The target was a transglycosylase SLT domain-containing protein from Candidatus Sungbacteria.

Target sequence: MDVKEFAERTAREAGLRPDLIQNLIRCESEWKLDAKGDNGASYGILQFKAPTFALFSKKYGLEDLEIENPYHQIELASLMIRDGYIIHWKNCGKKLGLIK

Starting nanobody, numbered sequentially along the chain: EVQLQASGGGLVQAGGSLRLSCAASGRTSSIYLMAWFRQAPGKEREFVTAIRWISGSTSYTDSVKGRFTISRDNAKNTVYLEMNSLKPEDTAVYYCATGVNTLGRRLRDEDHYDYWGQGTQVTVSS

In silico complex, binder last:
């Protein structure tokens, strides 16, 4: 299963619109698996910062997740967005109408 | 809605090897986690290893690291446990388990697995 299919599946499982995570990925990284932003502070397909990834992985008891894995970024972001933490993607969230 | 069939157990001398298989049937497209747990006589069932089916990440209990390997065959809907350098302490009934339709499932958490196989006996003699 490629990352696009996985993003749709995880969005559905999280109770989100099926294309929500895909649209966020396109905005954040244009599907570049090793994208670096914010002078290297943001990494990967969904532009996670390492402290944020670690904090939420621990919060959900998913400490086996690795920031370098695009599937793990998709899974963690889907949980965060389901739970109202879309603010961690503020710029793209506003562009996509997910944040006022 | 998922049925699991564990097989491959048996009697082996210490230092030996075994390969367990767990074949899934039914609504296998919903599988998210696959795991092996084990229960020795008179003890609580304990986590051995698990894999996130799609993303491929794995976890191992400390006592089996470097000796056991979990793997999957997507075409056969089957998970394997390769057990090497077996010890008498590895003697147990080995159960496979699967978790379905849910994000945020923790690999080591027995409560996060929805369907369980009947188990297969592994006996390691000294």
């Amino acid at each position: 299963m490629d990352v696009k299919e996985f993003a749709e599946r995880t969005a559905r499982e999280a109770g989100l619109r099926p294309d929500l995570i895909q649209n966020l990925i396109r905005c954040e990284s244009e599907w570049k698996l090793d994208a670096k932003g914010d002078n290297g502070a943001s990494y990967g397909i969904l532009q996670f910062k390492a402290p944020t990834f670690a904090l939420f992985s621990k919060k959900y008891g998913l400490e086996d997740l690795e920031i370098e894995n695009p599937y793990h970024q998709i899974e963690l972001a889907s949980l965060m967005i389901r739970d109202g933490y879309i603010i961690h993607w503020k710029n793209c969230g506003k562009k996509l109408g997910l944040i006022k | 809605e998922v049925q699991l069939q564990a097989s491959g157990g048996g009697l082996v001398q210490a230092g030996g090897s075994l390969r367990l298989s767990c074949a899934a049937s039914g609504r296998t497209s919903s599988i998210y986690l696959m795991a092996w747990f084990r229960q020795a006589p008179g003890k609580e069932r304990e986590f051995v290893t698990a894999i996130r089916w799609i993303s491929g990440s794995t976890s191992y209990t400390d006592s089996v690291k470097g000796r056991f390997t979990i793997s999957r065959d997507n075409a056969k809907n089957t998970v394997y446990l390769e057990m090497n350098s077996l010890k008498p302490e590895d003697t147990a009934v080995y159960y496979c388990a699967t978790g379905v339709n849910t994000l945020g499932r923790r690999l080591r958490d027995e409560d996060h697995y929805d369907y369980w196989g009947q188990g297969t006996q592994v006996t390691v003699s000294s």

All structures and binding outcomes were computed predictions, not measurements.

In the first step, p.Ser55His/p.Ser57Arg was predicted to make the nanobody bind the target worse. In CDR2, Ser55 had hydrogen-bonded to the target's His72; histidine gave up that bond and rested against the target's Asn69 and Tyr71. Arg57 replaced serine's hydrogen bond to the target's Asp64 with one to that residue's backbone, and formed a salt bridge with nearby Glu66. The new charge pair apparently did not offset the cost of enlarging these small polar residues, and the starting design remained the incumbent.

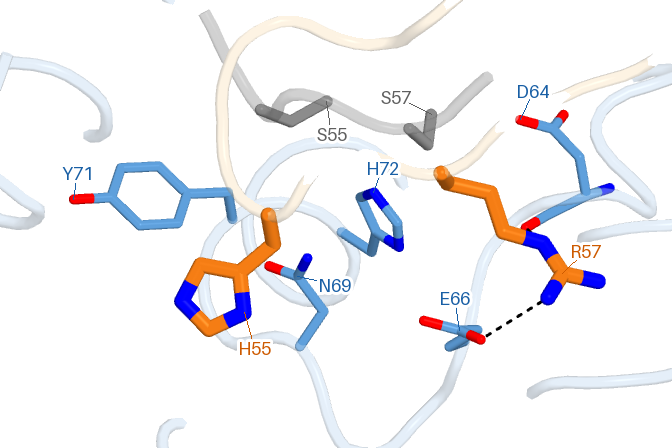
The p.Ser55His/p.Ser57Arg sites, with old side chains in gray, new ones in orange, and target residues Asp64, Glu66, Asn69, Tyr71 and His72 in blue. Here and below, any dashes link polar atoms that lie close in one sampled model; some don't hold up in repeat predictions, and the text doesn't count them.

Once p.Ile54Met/p.Val100Leu/p.Arg105Gln was made, the modelled interaction was strengthened. The binder's Met54 kept isoleucine's contacts with the target's Met1, Phe6 and Tyr71, a hydrophobic patch suited to a flexible nonpolar side chain, but left Arg9. In CDR3, positions 100 and 105 had scarcely engaged the target and now made backbone hydrogen bonds to its Arg9 and Glu75, respectively. The binder's Thr102 and Leu103 also gained contacts, although these had appeared in the unsuccessful first step too. No single mutation could be credited, and all three were carried forward.

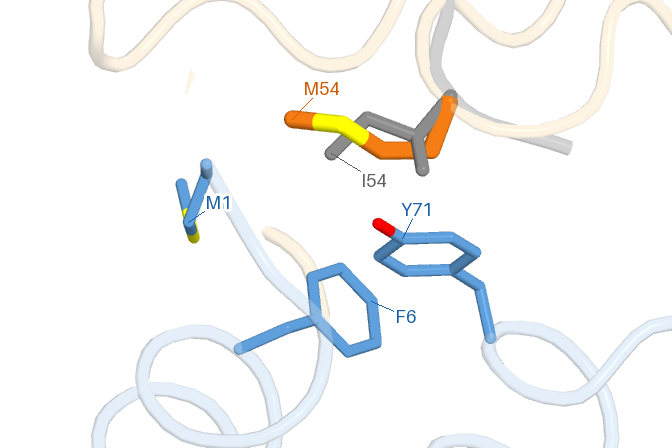
The p.Ile54Met site beside target residues Met1, Phe6 and Tyr71, with the old binder laid onto the new pose.

The predicted effect of p.Ser57Thr/p.Asn101Arg was stronger binding. Like the serine before it, the binder's Thr57 only grazed the target's Asp64 and His72, now brushing Glu66 as well. Arg101 kept asparagine's marginal contact with the target's Glu13, while the binder's Leu107 eased away from the target's Asp64. Attraction between arginine and glutamate may have helped, but the contacts offered no clear explanation. Both mutations entered the incumbent.

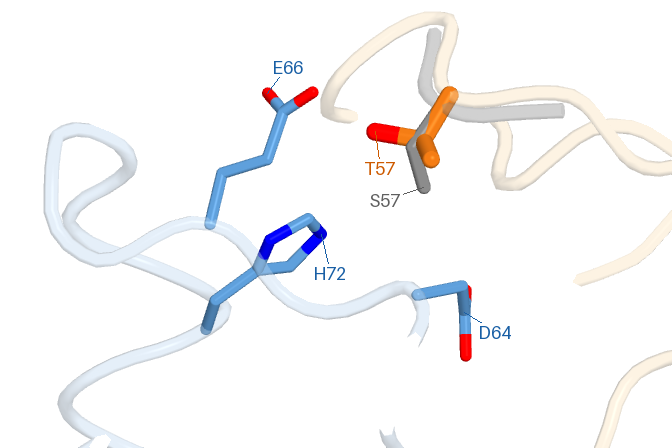
The p.Ser57Thr site with target residues Asp64, Glu66 and His72.

Set against the incumbent, p.Ser29Glu was about equivalent in predicted binding. This CDR1 serine had lain at the fringe of the interface, near the target's Met1. Glutamate also approached the target's Arg9 but formed no salt bridge, which suggested that a complementary charge was worth little at such a loose contact. Ser29 was retained.

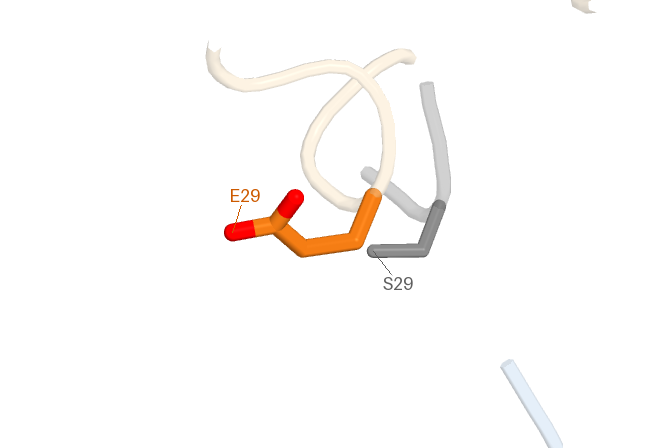
The p.Ser29Glu site, with no target residue close enough to be drawn.

The mutation p.Tyr32Val was predicted to make the nanobody bind better. Tyr32 of CDR1 had lain against the target's Phe6 and Glu75 and hydrogen-bonded to the latter, whereas valine merely brushed the target's Met1. Meanwhile the binder's Thr102 settled against the target's Thr10. Removing the bulky ring may have let CDR3 seat more closely, outweighing the ring's own contacts. Val32 was carried forward.

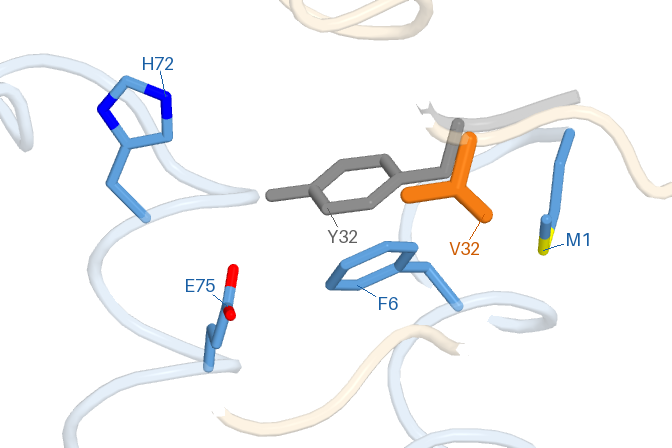
The p.Tyr32Val site with target residues Met1, Phe6, His72 and Glu75.

Once p.Thr57Tyr/p.Arg101Lys was introduced, the computed interaction was severely undermined. The binder's Thr57 had by then come to rest on the target's His72, and tyrosine extended this contact to Asp64 and Glu66. Lys101, like arginine, hardly reached the target's Glu13. However, the binder's Thr102 and Leu103 lost their packing against the target's Arg9 and Thr10, respectively. Added bulk in CDR2 may have unsettled CDR3, though the mutations were not separated, and neither was kept.

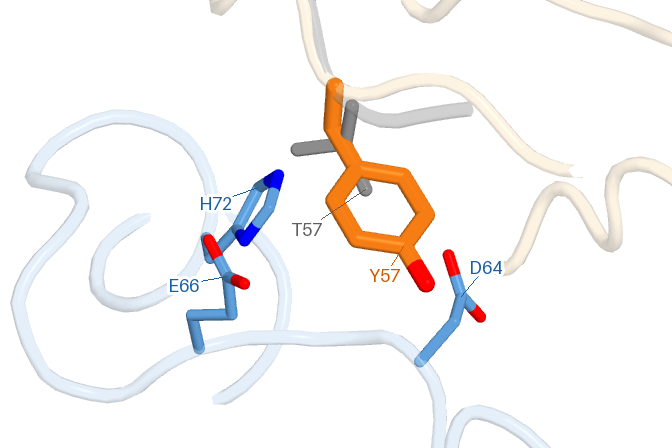
The p.Thr57Tyr site with target residues Asp64, Glu66 and His72.

The expected effect of p.Arg101His/p.Gly104Trp/p.Leu107Arg was much weaker binding. The variant could not be placed reliably on the target, so its contacts were unknown. In the incumbent, Arg101 and Leu107 were peripheral, but the backbone of Gly104 hydrogen-bonded to the target's Glu75. A tryptophan where the loop ran so close to the target was a plausible, unproven cause. The incumbent stood.

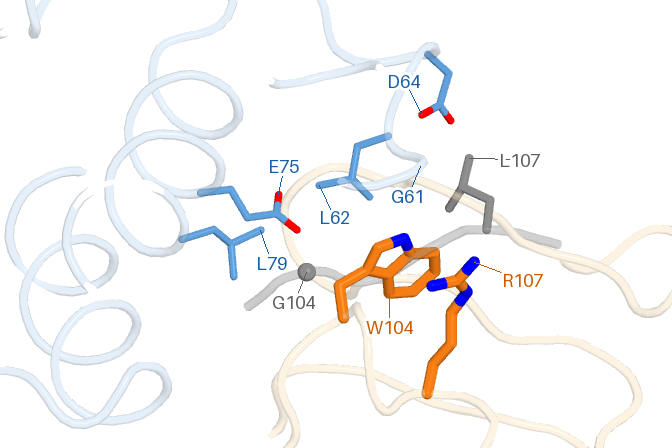
The p.Gly104Trp/p.Leu107Arg sites with target residues Gly61, Leu62, Asp64, Glu75 and Leu79.

Compared with the incumbent, p.Ser55Gln/p.Leu100Tyr/p.Gln105Lys was far weaker in modelled binding. The binder's Gln55 lay against the target's Tyr71 and His72 but, like histidine earlier, lacked serine's hydrogen bond to His72. In CDR3, Tyr100 and Lys105 lost the backbone bonds to the target's Arg9 and Glu75, and Thr102 and Leu103 withdrew from its Thr10. The damage appeared to be spread across both loops, and the mutations were discarded.

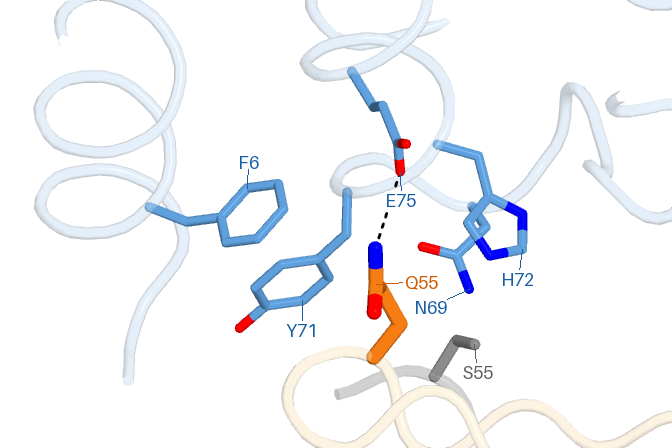
The p.Ser55Gln site with target residues Phe6, Asn69, Tyr71, His72 and Glu75.

The combination p.Arg101Lys/p.Gly104Met/p.Arg106Ala was predicted to make the nanobody bind far worse. Met104 pressed against the target's Glu75 without glycine's backbone hydrogen bond, probably a poor exchange beside a carboxylate. Ala106 lost arginine's contact with the target's Gly61, and Lys101 remained marginal. Packing by the binder's Arg52, Ser55 and Leu103 also diminished. The loss could not be assigned to one mutation, and none was adopted.

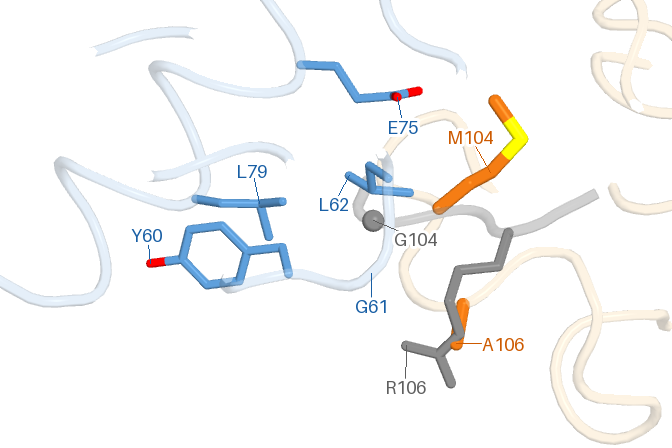
The p.Gly104Met/p.Arg106Ala sites with target residues Tyr60, Gly61, Leu62, Glu75 and Leu79.

With p.Ser30Tyr/p.Val32Ile/p.Arg106Phe in place, the predicted interaction was greatly weakened. In CDR1, Ile32 reached the target's Met1 and Phe6 more fully than valine had, while Tyr30, like serine, only skimmed its Arg9. In CDR3, Phe106 lost hold of the target's Gly61, and Gln105 lost its backbone bond to the target's Glu75. New contacts, including a hydrogen bond from the binder's Thr57 to the target's His72, seemingly failed to compensate for the disturbed CDR3. The incumbent was unchanged.

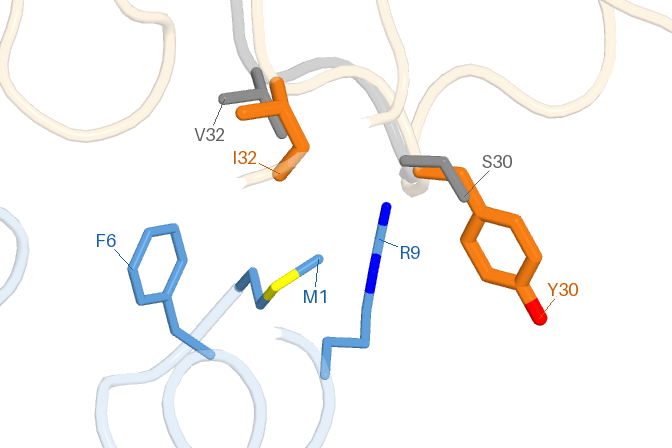
The p.Ser30Tyr/p.Val32Ile sites with target residues Met1, Phe6 and Arg9.

The computed effect of p.Leu103Ile was much weaker binding. Leu103 of CDR3 had nestled among helical residues of the target: Thr10, Glu13, Ala14, Ser78 and Leu79. Isoleucine kept most of these neighbours and added Glu75, but lost Ser78 and the backbone hydrogen bond to Glu13. Because the side chains are isomers, the result pointed to shape, with branching next to the backbone probably fitting this site poorly. Leucine was retained.

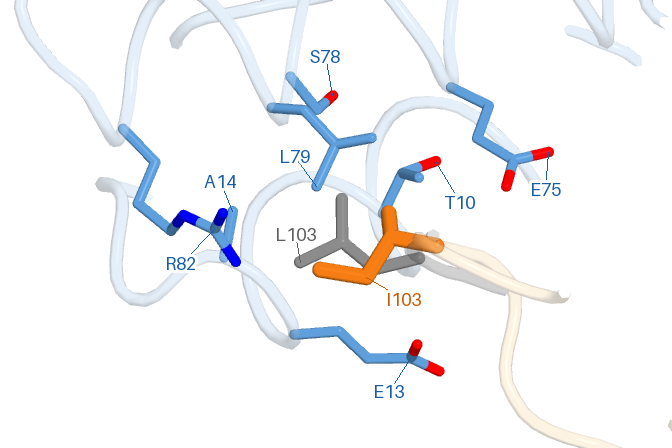
The p.Leu103Ile site with target residues Thr10, Glu13, Ala14, Glu75, Ser78, Leu79 and Arg82.

Relative to the incumbent, p.Ser30Asp/p.Thr102Leu was far weaker in predicted affinity. Asp30 turned a faint contact with the target's Arg9 into a salt bridge. Leu102 still covered the target's Phe6, Arg9 and Thr10 but, lacking a hydroxyl, could not reproduce threonine's side-chain hydrogen bonds to Thr10 and Glu13. The backbone bonds of the binder's Leu100 and Gln105 disappeared too. This polar network seemed to matter more than a peripheral salt bridge, and the pair was rejected.

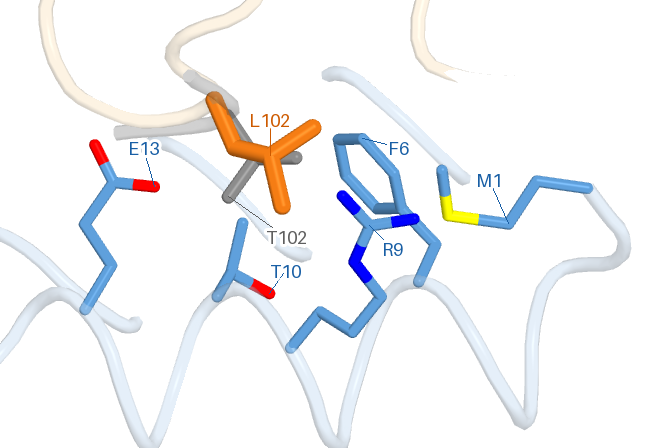
The p.Thr102Leu site with target residues Met1, Phe6, Arg9, Thr10 and Glu13.

According to the prediction, p.Arg101Glu/p.Leu107Ile made the nanobody bind far worse. Glu101 stayed at the margin, near the target's Arg9 and Glu13, and Ile107 lost leucine's slight contact with the target's Asp64. The binder's Arg52 and Thr102 ceased to pack against the target's Leu65 and Thr10, respectively. Charge repulsion from Glu13 may have contributed, but such modest changes did not readily explain so large a decline. Neither mutation was kept.

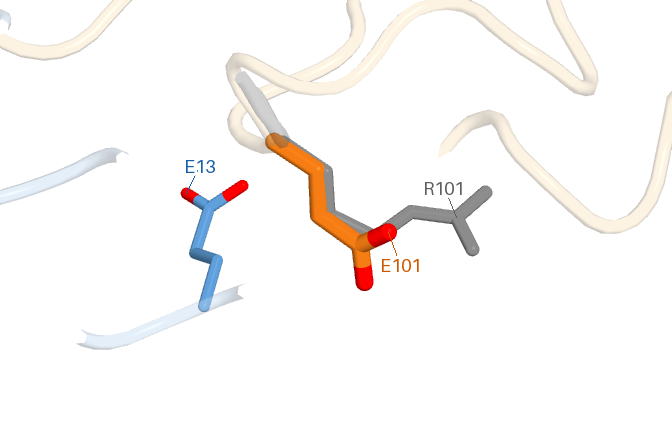
The p.Arg101Glu site with target residue Glu13.

Once p.Arg52Glu was made, the modelled interaction was badly undermined. Arg52 of CDR2 had formed salt bridges with the target's Asp64 and Glu75 while lying against Leu65 and His72. Glutamate forfeited the bridges and hydrogen-bonded to His72, which lost its bond to the binder's Ser55. The natural inference was that this acidic part of the target favored a positive partner and repelled a negative one. Arg52 was retained.

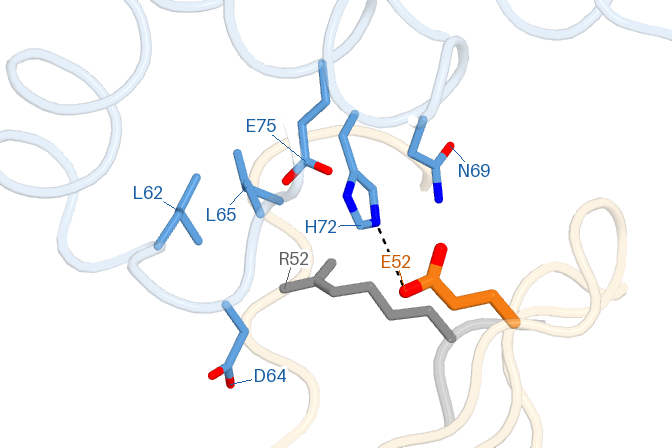
The p.Arg52Glu site with target residues Leu62, Asp64, Leu65, Asn69, His72 and Glu75.

The expected consequence of p.Arg52Thr/p.Leu100Tyr was much weaker binding. No dependable arrangement of the complex emerged, so new contacts could not be read. A short, neutral threonine could not have replaced arginine's salt bridges, and Tyr100 had earlier lacked leucine's backbone bond to the target's Arg9. Either mutation might have been responsible, and the incumbent stood.

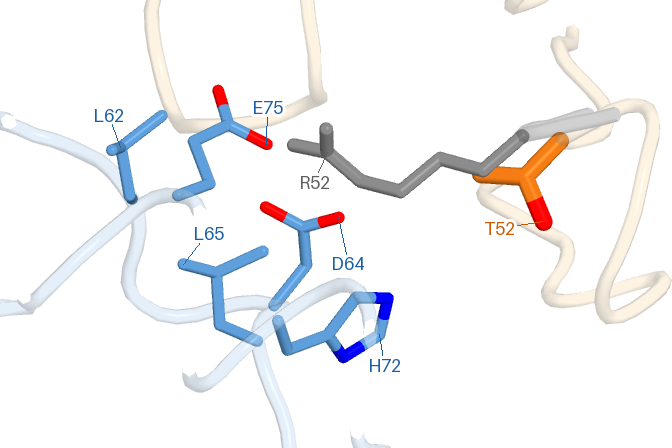
The p.Arg52Thr site with target residues Leu62, Asp64, Leu65, His72 and Glu75, the variant being laid onto the earlier design's pose.

Against the incumbent, p.Leu103Gly was far weaker in computed binding. Glycine made no stable contact, abandoning all of leucine's packing and its backbone bond to the target's Glu13. The binder's Gln105 also lost its bond to the target's Glu75. Removing the side chain probably both emptied the site and loosened the loop, and the mutation was not adopted.

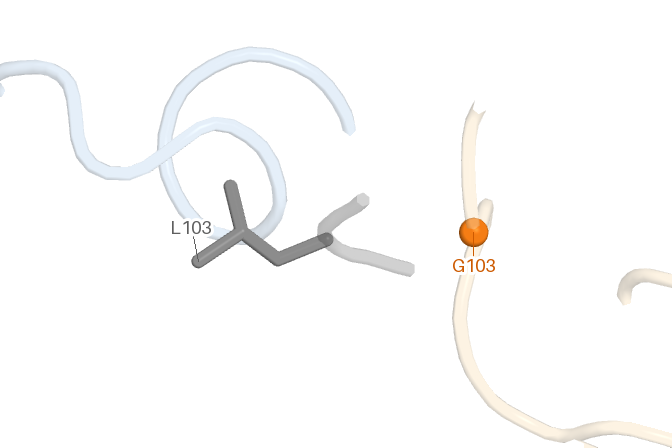
The p.Leu103Gly site, with the old binder laid onto the new pose and no target residue close enough to be drawn.

The best design overall was therefore the product of the fifth step, carrying p.Tyr32Val/p.Ile54Met/p.Ser57Thr/p.Val100Leu/p.Asn101Arg/p.Arg105Gln. It was predicted to bind far better than the starting nanobody, and its interface was modelled with confidence.

Final sequence: EVQLQASGGGLVQAGGSLRLSCAASGRTSSIVLMAWFRQAPGKEREFVTAIRWMSGTTSYTDSVKGRFTISRDNAKNTVYLEMNSLKPEDTAVYYCATGLRTLGQRLRDEDHYDYWGQGTQVTVSS

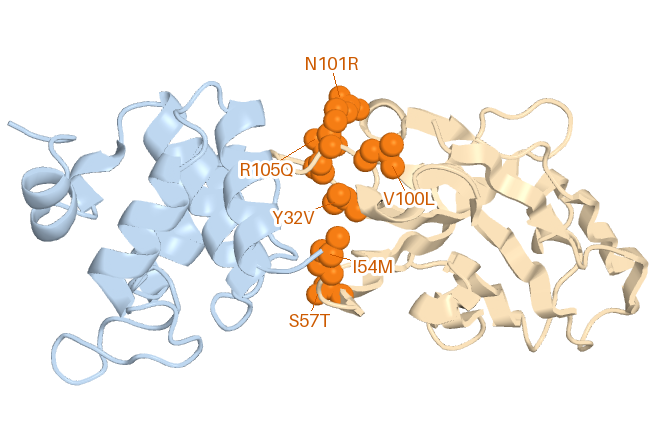
The final complex, with the target in pale blue, the binder in pale orange, and side chains that differ from the start as orange spheres.

Taken together, the predictions favored a binder anchored by CDR2 and CDR3. Single mutations gave the firmest evidence for a positively charged arginine at position 52, paired with the target's Asp64 and Glu75, and for leucine at 103, fitted between the target's Thr10, Glu13 and Ala14 and its Ser78 and Leu79. They also favored a compact valine over tyrosine at binder position 32.

Combined mutations supported the remaining preferences less directly. In CDR3 these were a hydroxyl-bearing threonine at 102, glycine at 104, Leu100 and Gln105 with their backbone bonds to the target's Arg9 and Glu75, and arginines at 101 and 106. In CDR2 they were methionine at 54, on the target's hydrophobic patch, and small hydroxyl residues at 55 and 57, beside its His72. The predictions disfavored removing the binder's positive charge at 52, reshaping or deleting the side chain at 103, adding bulk at 55, 57 or 104, and gaining peripheral contacts at the expense of the close fit and hydrogen bonds of CDR3.